The binder covers one face of a β-sheet, along with its edge, on the RNA-binding protein KhpA from the Terrabacteria group. This surface mixes aromatic and small hydrophobic side chains with charged ones. The binder is a nanobody, numbered sequentially along its chain. All structures and binding effects here, however believable, are computed and not measured.

Target: MGKVREALEYLVRGMVDHPDEVHVSEAEDGETTVYAIWVHEADKGRVIGRSGQTANALRQVAYAIAAKHGKRIRIDIVS

Starting nanobody: QVQLQESGGGLVQAGGSLRLSCAASGYSLSLLEVGWYRQAPGKEREFVAAIDVSGSTYYADSVKGRFTISRDNAKNTVYLQMNSLKPEDTAVYYCAAYDVTSYGTTYWGQGTQVTVSS

The predicted pose of the binder on its target:
Amino acid sequence: MGKVREALEYLVRGMVDHPDEVHVSEAEDGETTVYAIWVHEADKGRVIGRSGQTANALRQVAYAIAAKHGKRIRIDIVS
Amino acid sequence: QVQLQESGGGLVQAGGSLRLSCAASGYSLSLLEVGWYRQAPGKEREFVAAIDVSGSTYYADSVKGRFTISRDNAKNTVYLQMNSLKPEDTAVYYCAAYDVTSYGTTYWGQGTQVTVSS
């Protein structure tokens, strides 16, 4: 499902200092689709946010999109 | 545990081509996202290209149309075909792999030098 990947990529590129270093990949791990968010190491703290709040917000948006298709997903923030 | 070995770097004239290889041992590359990153002296490491488990490919804008990433599962190897090389492509190129079952563990190779002379 490309909508989750595209949404995450769009949002993350908008919040980081190195948007051209951002990509979001997709893979299957059993029944779960894993979206790996790659960012520049200097931007990782921005994407996670204080107490993980930004990462959690990104996950909640992604979960809402995925719920339309009944898919279990996981969001990994990678650097 | 994944171990990665880059090869194929060298000295080449501008406009030339090189093919980098990233061979893995200890795990199947068909289960990993694999990417290439590069770092020139005094600069930050930057993304070049990646191929995910599904076979989708991703490229930095600076290399689109010139570089092609591919995977050969039978040889457990990822390739980066670099065409129309420019002096600004000079860097150490690193292979990196991400295993989705390991919750964010990234494995890095030791790097291979690419030098493009004008």
């Amino acid at each position: 499902m490309g909508k989750v990947r595209e949404a995450l990529e769009y949002l993350v590129r908008g919040m980081v200092d190195h948007p051209d270093e951002v990509h979001v990949s997709e893979a299957e791990d059993g029944e779960t689709t894993v979206y790996a968010i790659w960012v520049h190491e200097a931007d990782k703290g921005r994407v996670i946010g204080r107490s993980g709040q930004t990462a959690n917000a990104l996950r909640q948006v992604a979960y809402a999109i995925a719920a339309k298709h009944g898919k279990r997903i996981r969001i990994d923030i990678v650097s | 545990q994944v171990q990665l070995q880059e090869s194929g770097g060298g000295l080449v004239q501008a406009g030339g081509s090189l093919r980098l290889s990233c061979a893995a041992s200890g795990y199947s590359l068909s289960l990993l996202e694999v990417g290439w990153y590069r770092q020139a002296p005094g600069k930050e490491r930057e993304f070049v290209a990646a191929i995910d488990v599904s076979g989708s490919t991703y490229y930095a804008d600076s290399v689109k149309g010139r570089f092609t990433i591919s995977r050969d599962n039978a040889k457990n190897t990822v390739y980066l075909q670099m065409n129309s090389l420019k002096p600004e492509d000079t860097a150490v190129y690193y292979c990196a792999a991400y295993d989705v079952t390991s919750y964010g563990t990234t494995y890095w190779g030791q790097g291979t030098q690419v030098t493009v002379s004008s």

Each mutant is made from the template, the best design so far, and compared with it. Edits always name binder residues.

Q: In CDR2, Ala50 grazes target His23, and Tyr58 rests on target His23 and Ser25. What's the predicted verdict on Ala50Gln+Tyr58Glu?

A: Unfavourable, with weaker binding, so the template stays. The mutant cannot be placed reliably. Losing the ring may uncover the target's edge strand, though Gln50 could also be responsible.

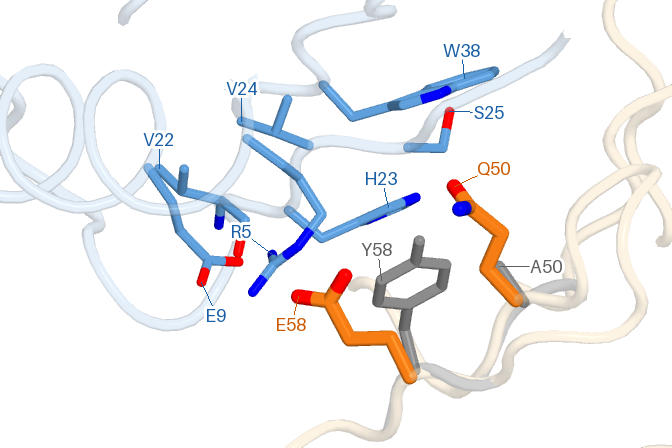
Ala50Gln+Tyr58Glu overlaid on the template's pose near target His23 and Ser25, with old side chains gray, new ones orange and target residues blue. These views use one predicted model apiece and draw its polar contacts as dashes; a bond that most other predictions lack is treated as absent in the text.

Q: In CDR2, Val53 touches target Ala27 and Ser56 has no lasting partner, while CDR3's Tyr103 leans on target Arg74. How does predicted binding shift, if at all, with Val53Thr+Ser56Arg+Tyr103Arg?

A: It shifts upward, and this becomes the template. Thr53 keeps the Ala27 contact, and Arg56 lies against target Arg5 despite their like charges. Arg103 stays on Arg74, near target Arg59, and forms a salt bridge with target Asp76. That bridge may outweigh the repulsion, but no edit is tested alone.

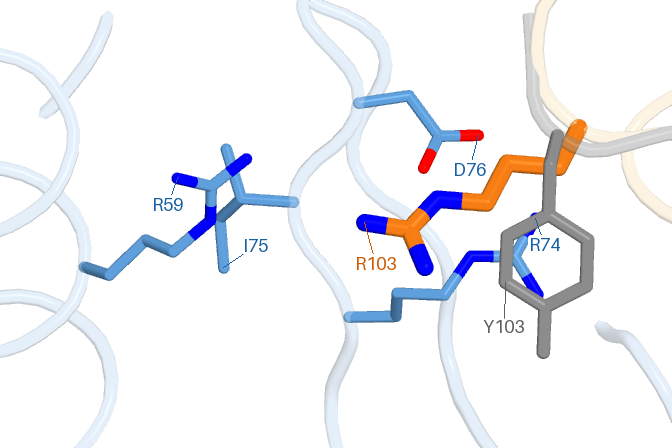
Tyr103Arg beside target Arg59, Arg74 and Asp76.

Q: CDR2's Asp52 touches target Ser25 and hydrogen-bonds to the backbone of target Glu26. If the binder carried Asp52Glu, would its predicted binding get stronger?

A: No, it would stay about the same, and the template is kept. Glu52 preserves both interactions and lies against Glu26 too, but Thr53 and Arg56 lose their packing. These changes may cancel out.

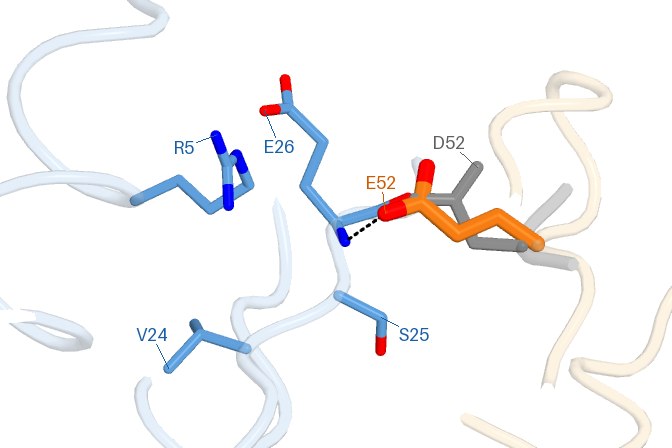
Asp52Glu beside target Ser25 and Glu26.

Q: Tyr58 now spans target His23, Val24 and Ser25, hydrogen-bonding to Val24's backbone, and Arg103 pairs with target Asp76. Does Tyr58Thr+Arg103Ser show enhanced predicted affinity?

A: No, greatly diminished, and the edits are dropped. No dependable binding geometry emerges. The short replacements probably supply neither the ring's coverage nor the salt bridge.

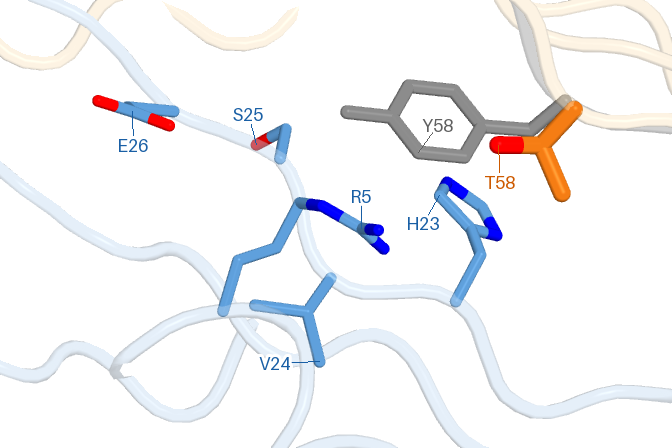
Tyr58Thr beside target His23, Val24 and Ser25.

Q: CDR3's Tyr98 lies across target Ala36, Trp38, Asp76 and Val78, hydrogen-bonding to Asp76. How does Tyr98Glu stack up against the template on predicted binding?

A: Far behind it, so Tyr98 stays. The mutant's placement is uncertain. Glutamate likely suits this largely hydrophobic patch poorly, and it would bring a negative charge near Asp76.

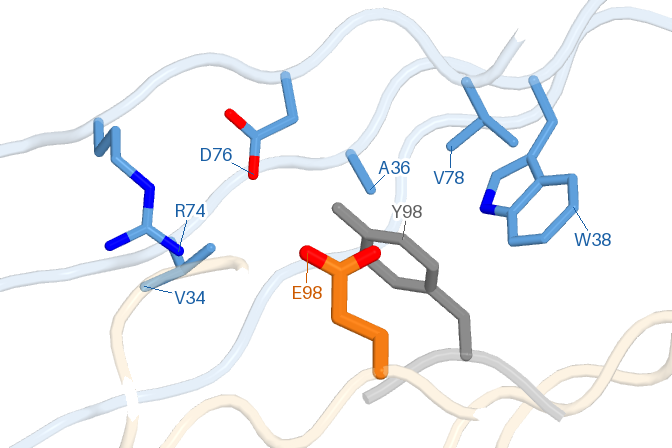
Tyr98Glu among target Ala36, Trp38, Asp76 and Val78.

Q: Thr53 touches target Ala27, and Tyr98 covers the patch around target Trp38. CDR3's Val100 meets target Ala27 and Val34, with a backbone hydrogen bond to target Arg74. True or false: Thr53Ser+Tyr98Asn+Val100Pro and the template are predicted to bind about equally?

A: False; the mutant binds far worse in the model and is discarded. It has no trustworthy pose. Asparagine would cover less of the patch, and proline lacks a backbone NH to donate, so several causes are possible.

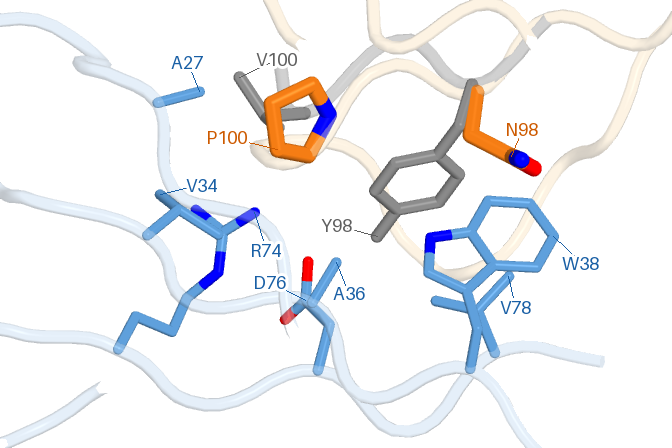
Tyr98Asn+Val100Pro overlaid on the template's pose near target Val34, Trp38 and Arg74.

Q: Tyr58 lines the target's edge strand, Tyr98 meets target Trp38, and Val100 touches target Ala27 and Val34. What's the computed verdict on Tyr58Leu+Tyr98Leu+Val100Ser?

A: Strongly unfavourable, leaving the template in place. The complex is too uncertain to read contacts from. Leucine may be a poor substitute for flat rings, although Ser100 also gives up hydrophobic surface.

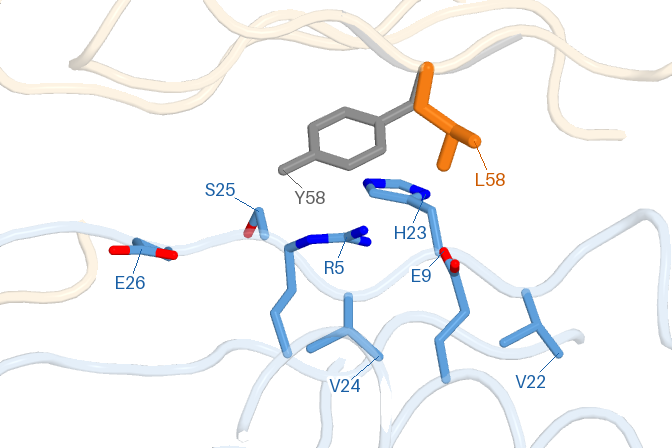
Tyr58Leu overlaid on the template's pose near target His23, Val24 and Ser25.

Q: With Tyr58 on target His23, Tyr98 on target Trp38 and Arg103 paired with target Asp76, which way does Tyr58Glu+Tyr98Gly+Arg103Met move predicted binding, if at all?

A: Sharply downward, and nothing is carried forward. The model finds no convincing fit, plausibly because both rings and the salt bridge go at once.

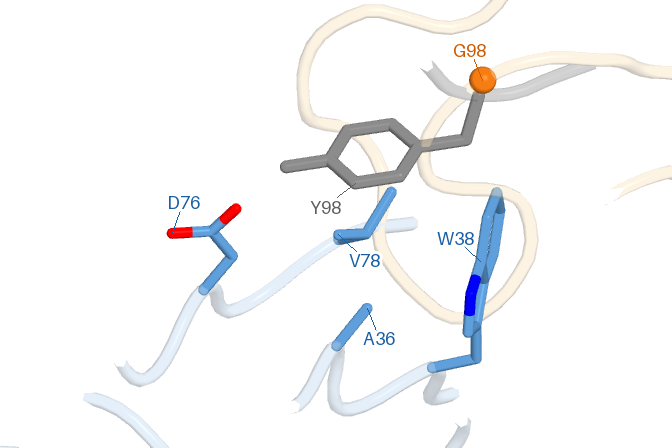
Tyr98Gly overlaid on the template's pose near target Ala36, Trp38, Asp76 and Val78.

Q: Thr53 sits against target Ala27, and its neighbour Ser54 only brushes target Glu26. Would Thr53Leu+Ser54His be expected to strengthen binding?

A: No, it would weaken instead, so the template stands. Leu53 still meets Ala27, and His54 settles against Glu26. These contacts do not explain the decline.

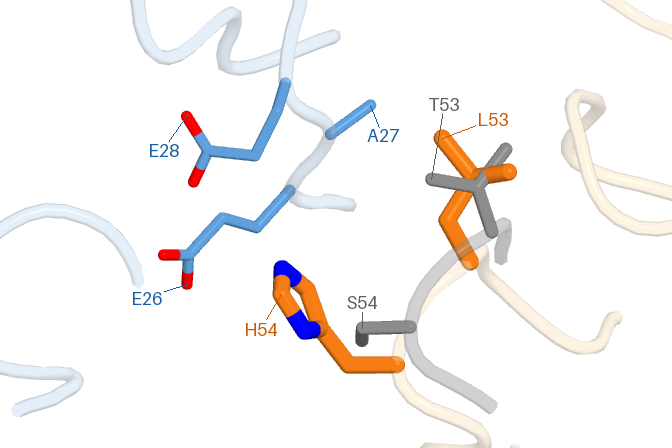
Thr53Leu+Ser54His beside target Glu26, Ala27 and Glu28.

Q: Ser54 skims target Glu26, while Tyr58 covers target His23 to Ser25 and bonds to Val24's backbone. Does Ser54Asn+Tyr58Phe enhance computed affinity over the template?

A: Yes, enhanced, and both edits enter the template. Phe58 covers the same residues without the hydrogen bond, suggesting that the ring matters more than the hydroxyl. Asn54 hardly reaches Glu26, and Arg103 moves off target Arg74. The source of the gain is unclear.

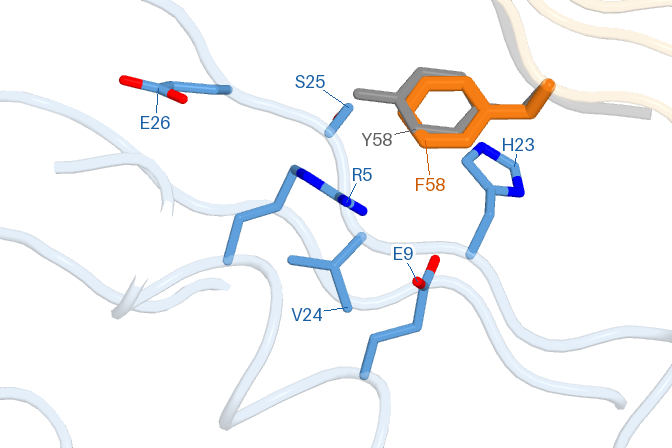
Tyr58Phe beside target His23, Val24 and Ser25.

Q: CDR1's Glu33 hydrogen-bonds to target His23, Ser25 and Trp38, and rests against the latter two. How does Glu33Tyr compare with the template on predicted binding?

A: Ahead of it, making this the new template. Tyr33 keeps the His23 hydrogen bond and lies against His23, Ser25 and Trp38. A broad ring with a polar tip probably suits this partly aromatic surface better than a carboxylate. Elsewhere, Asn54 bonds to target Glu26 and Thr101 reaches target Asp29, while Tyr98 leaves target Ala36.

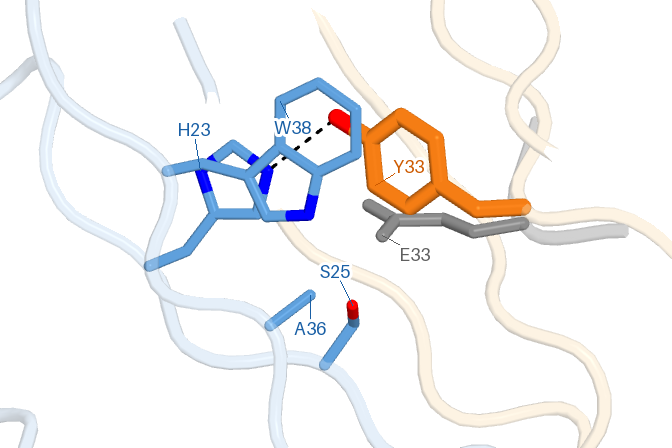
Glu33Tyr beside target His23, Ser25 and Trp38.

Q: Phe58 lies along target His23, Val24 and Ser25. True or false: Phe58Val leaves predicted binding about equal to the template's?

A: False; it is predicted to bind far worse, so Phe58 stays. Val58 scarcely reaches His23, and the new Asn54 and Thr101 contacts disappear. Hydrophobic character alone seems insufficient without the ring's reach.

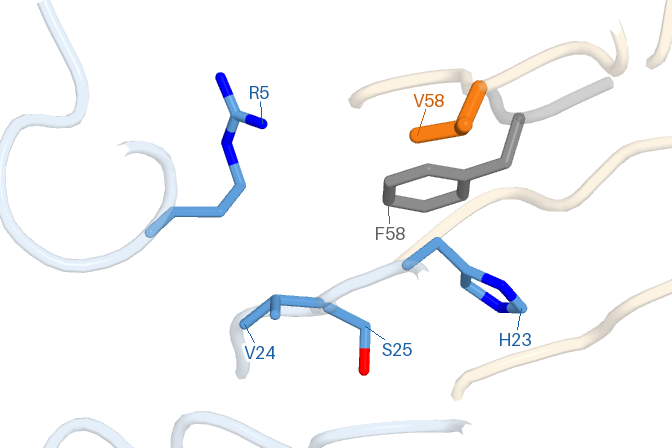
Phe58Val beside target His23, Val24 and Ser25.

Q: Tyr33 covers target His23, Ser25 and Trp38, Phe58 lines the edge strand, and CDR3's Ser102 has no regular partner. What's the predicted verdict on Tyr33Asp+Phe58His+Ser102Val?

A: Very unfavourable, and the template is unchanged. Asp33 bonds to Ser25 but loses His23 and Trp38. His58 touches His23 and bonds to target Val24's backbone, while Val102 stays unengaged. The new hydrogen bonds apparently cannot replace the lost packing.

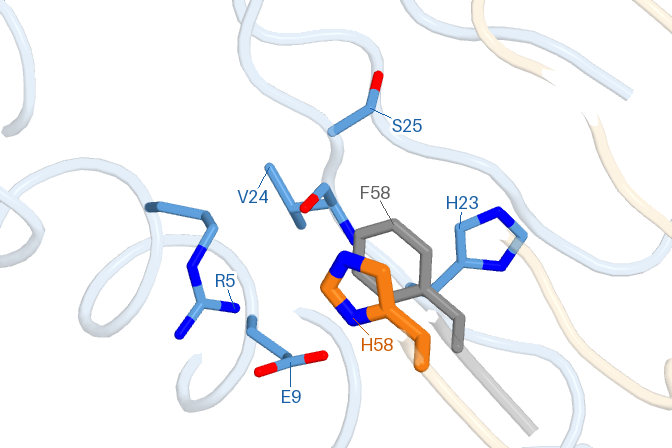
Phe58His beside target His23, Val24 and Ser25.

Q: Tyr33 bonds to target His23. Asp52 and Thr53 now both bond to target Glu26's backbone, and touch target Ser25 and Ala27 respectively. How does modelled binding respond to Tyr33Leu+Asp52Asn+Thr53Arg?

A: It falls steeply, and the mutant is set aside. Leu33 touches Ser25 and Ala27, abandoning His23 and target Trp38. Asn52 keeps only the backbone bond, and Arg53 stays on Ala27 but bonds to target Glu28's backbone instead. With Asn54, Arg56 and Phe58 also losing contacts, CDR2 may have slipped.

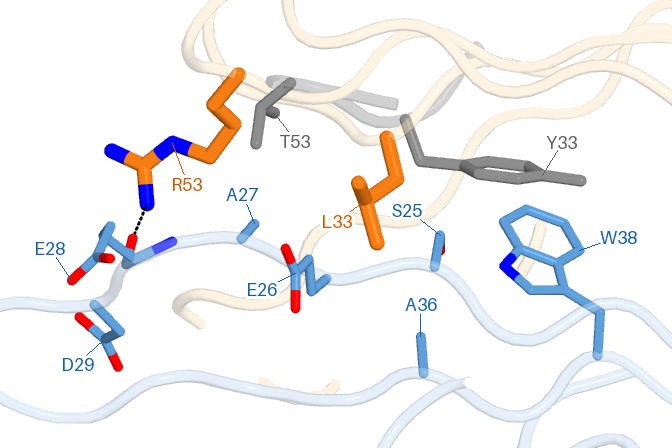
Tyr33Leu+Thr53Arg near target Ser25, Ala27, Glu28 and Trp38.

Q: Tyr33 and Tyr98 both touch target Trp38, and Arg103 pairs with target Asp76. If the binder carried Tyr33Gln+Tyr98Lys+Arg103Tyr, would predicted binding strengthen?

A: No, it would weaken greatly, so the template remains. No credible arrangement is found. Flexible polar chains probably cover Trp38 poorly, and tyrosine cannot form the salt bridge.

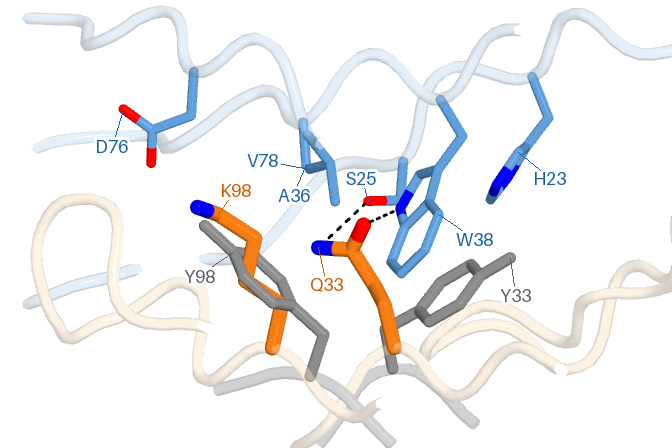
Tyr33Gln+Tyr98Lys near target His23, Trp38, Asp76 and Val78.

Q: Asp52 and Thr53 hold target Glu26's backbone, and Arg56 lies against target Arg5. Is predicted affinity enhanced by Asp52Asn+Thr53Phe+Arg56Asp?

A: No, severely diminished, and the edits are rejected. The mutant cannot be positioned with confidence, even though Asp56 would complement Arg5's charge. Phe53 may crowd the strand and cannot make threonine's side-chain hydrogen bonds, but the edits cannot be judged separately.

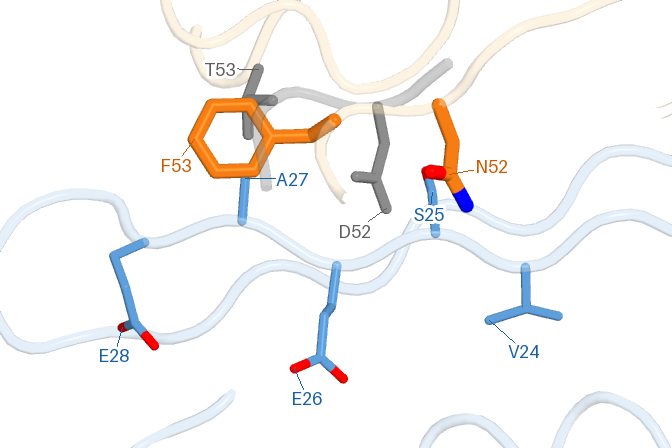
Asp52Asn+Thr53Phe beside target Ser25, Glu26 and Ala27.

The best design overall carries Glu33Tyr+Val53Thr+Ser54Asn+Ser56Arg+Tyr58Phe+Tyr103Arg. It is predicted to bind far better than the start, with moderate confidence in its interface.

Final nanobody: QVQLQESGGGLVQAGGSLRLSCAASGYSLSLLYVGWYRQAPGKEREFVAAIDTNGRTFYADSVKGRFTISRDNAKNTVYLQMNSLKPEDTAVYYCAAYDVTSRGTTYWGQGTQVTVSS

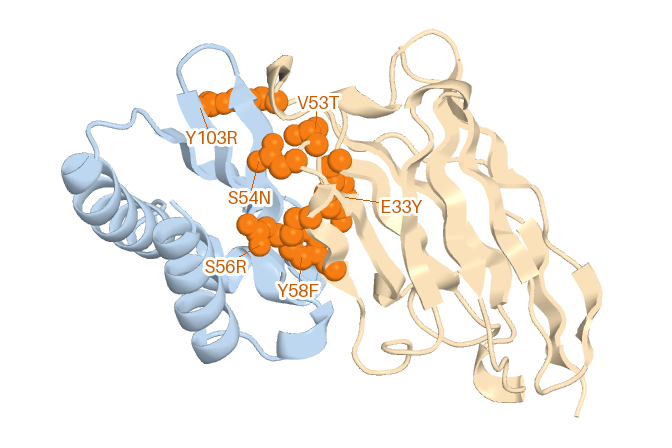
The final complex, with the target pale blue, the binder pale orange and the side chains that differ from the start as orange spheres.

The predictions favor broad aromatic side chains against this sheet: binder Tyr33 over target His23, Ser25 and Trp38, Phe58 along target His23 to Ser25, and Tyr98 on target Trp38 and Val78. These positions have the clearest support, since each is tested by a lone edit.

Around them, the predictions favor an acid at binder position 52 and compact polar residues at 53 and 54, all bonding to target Glu26. They also favor Val100 against target Ala27 and Val34, Arg103 paired with target Asp76, and Arg56 beside target Arg5, though apart from position 52 this evidence comes from combined edits. They argue against trading the rings for small, aliphatic or charged side chains, against adding bulk at 53, and against choosing residues by charge alone.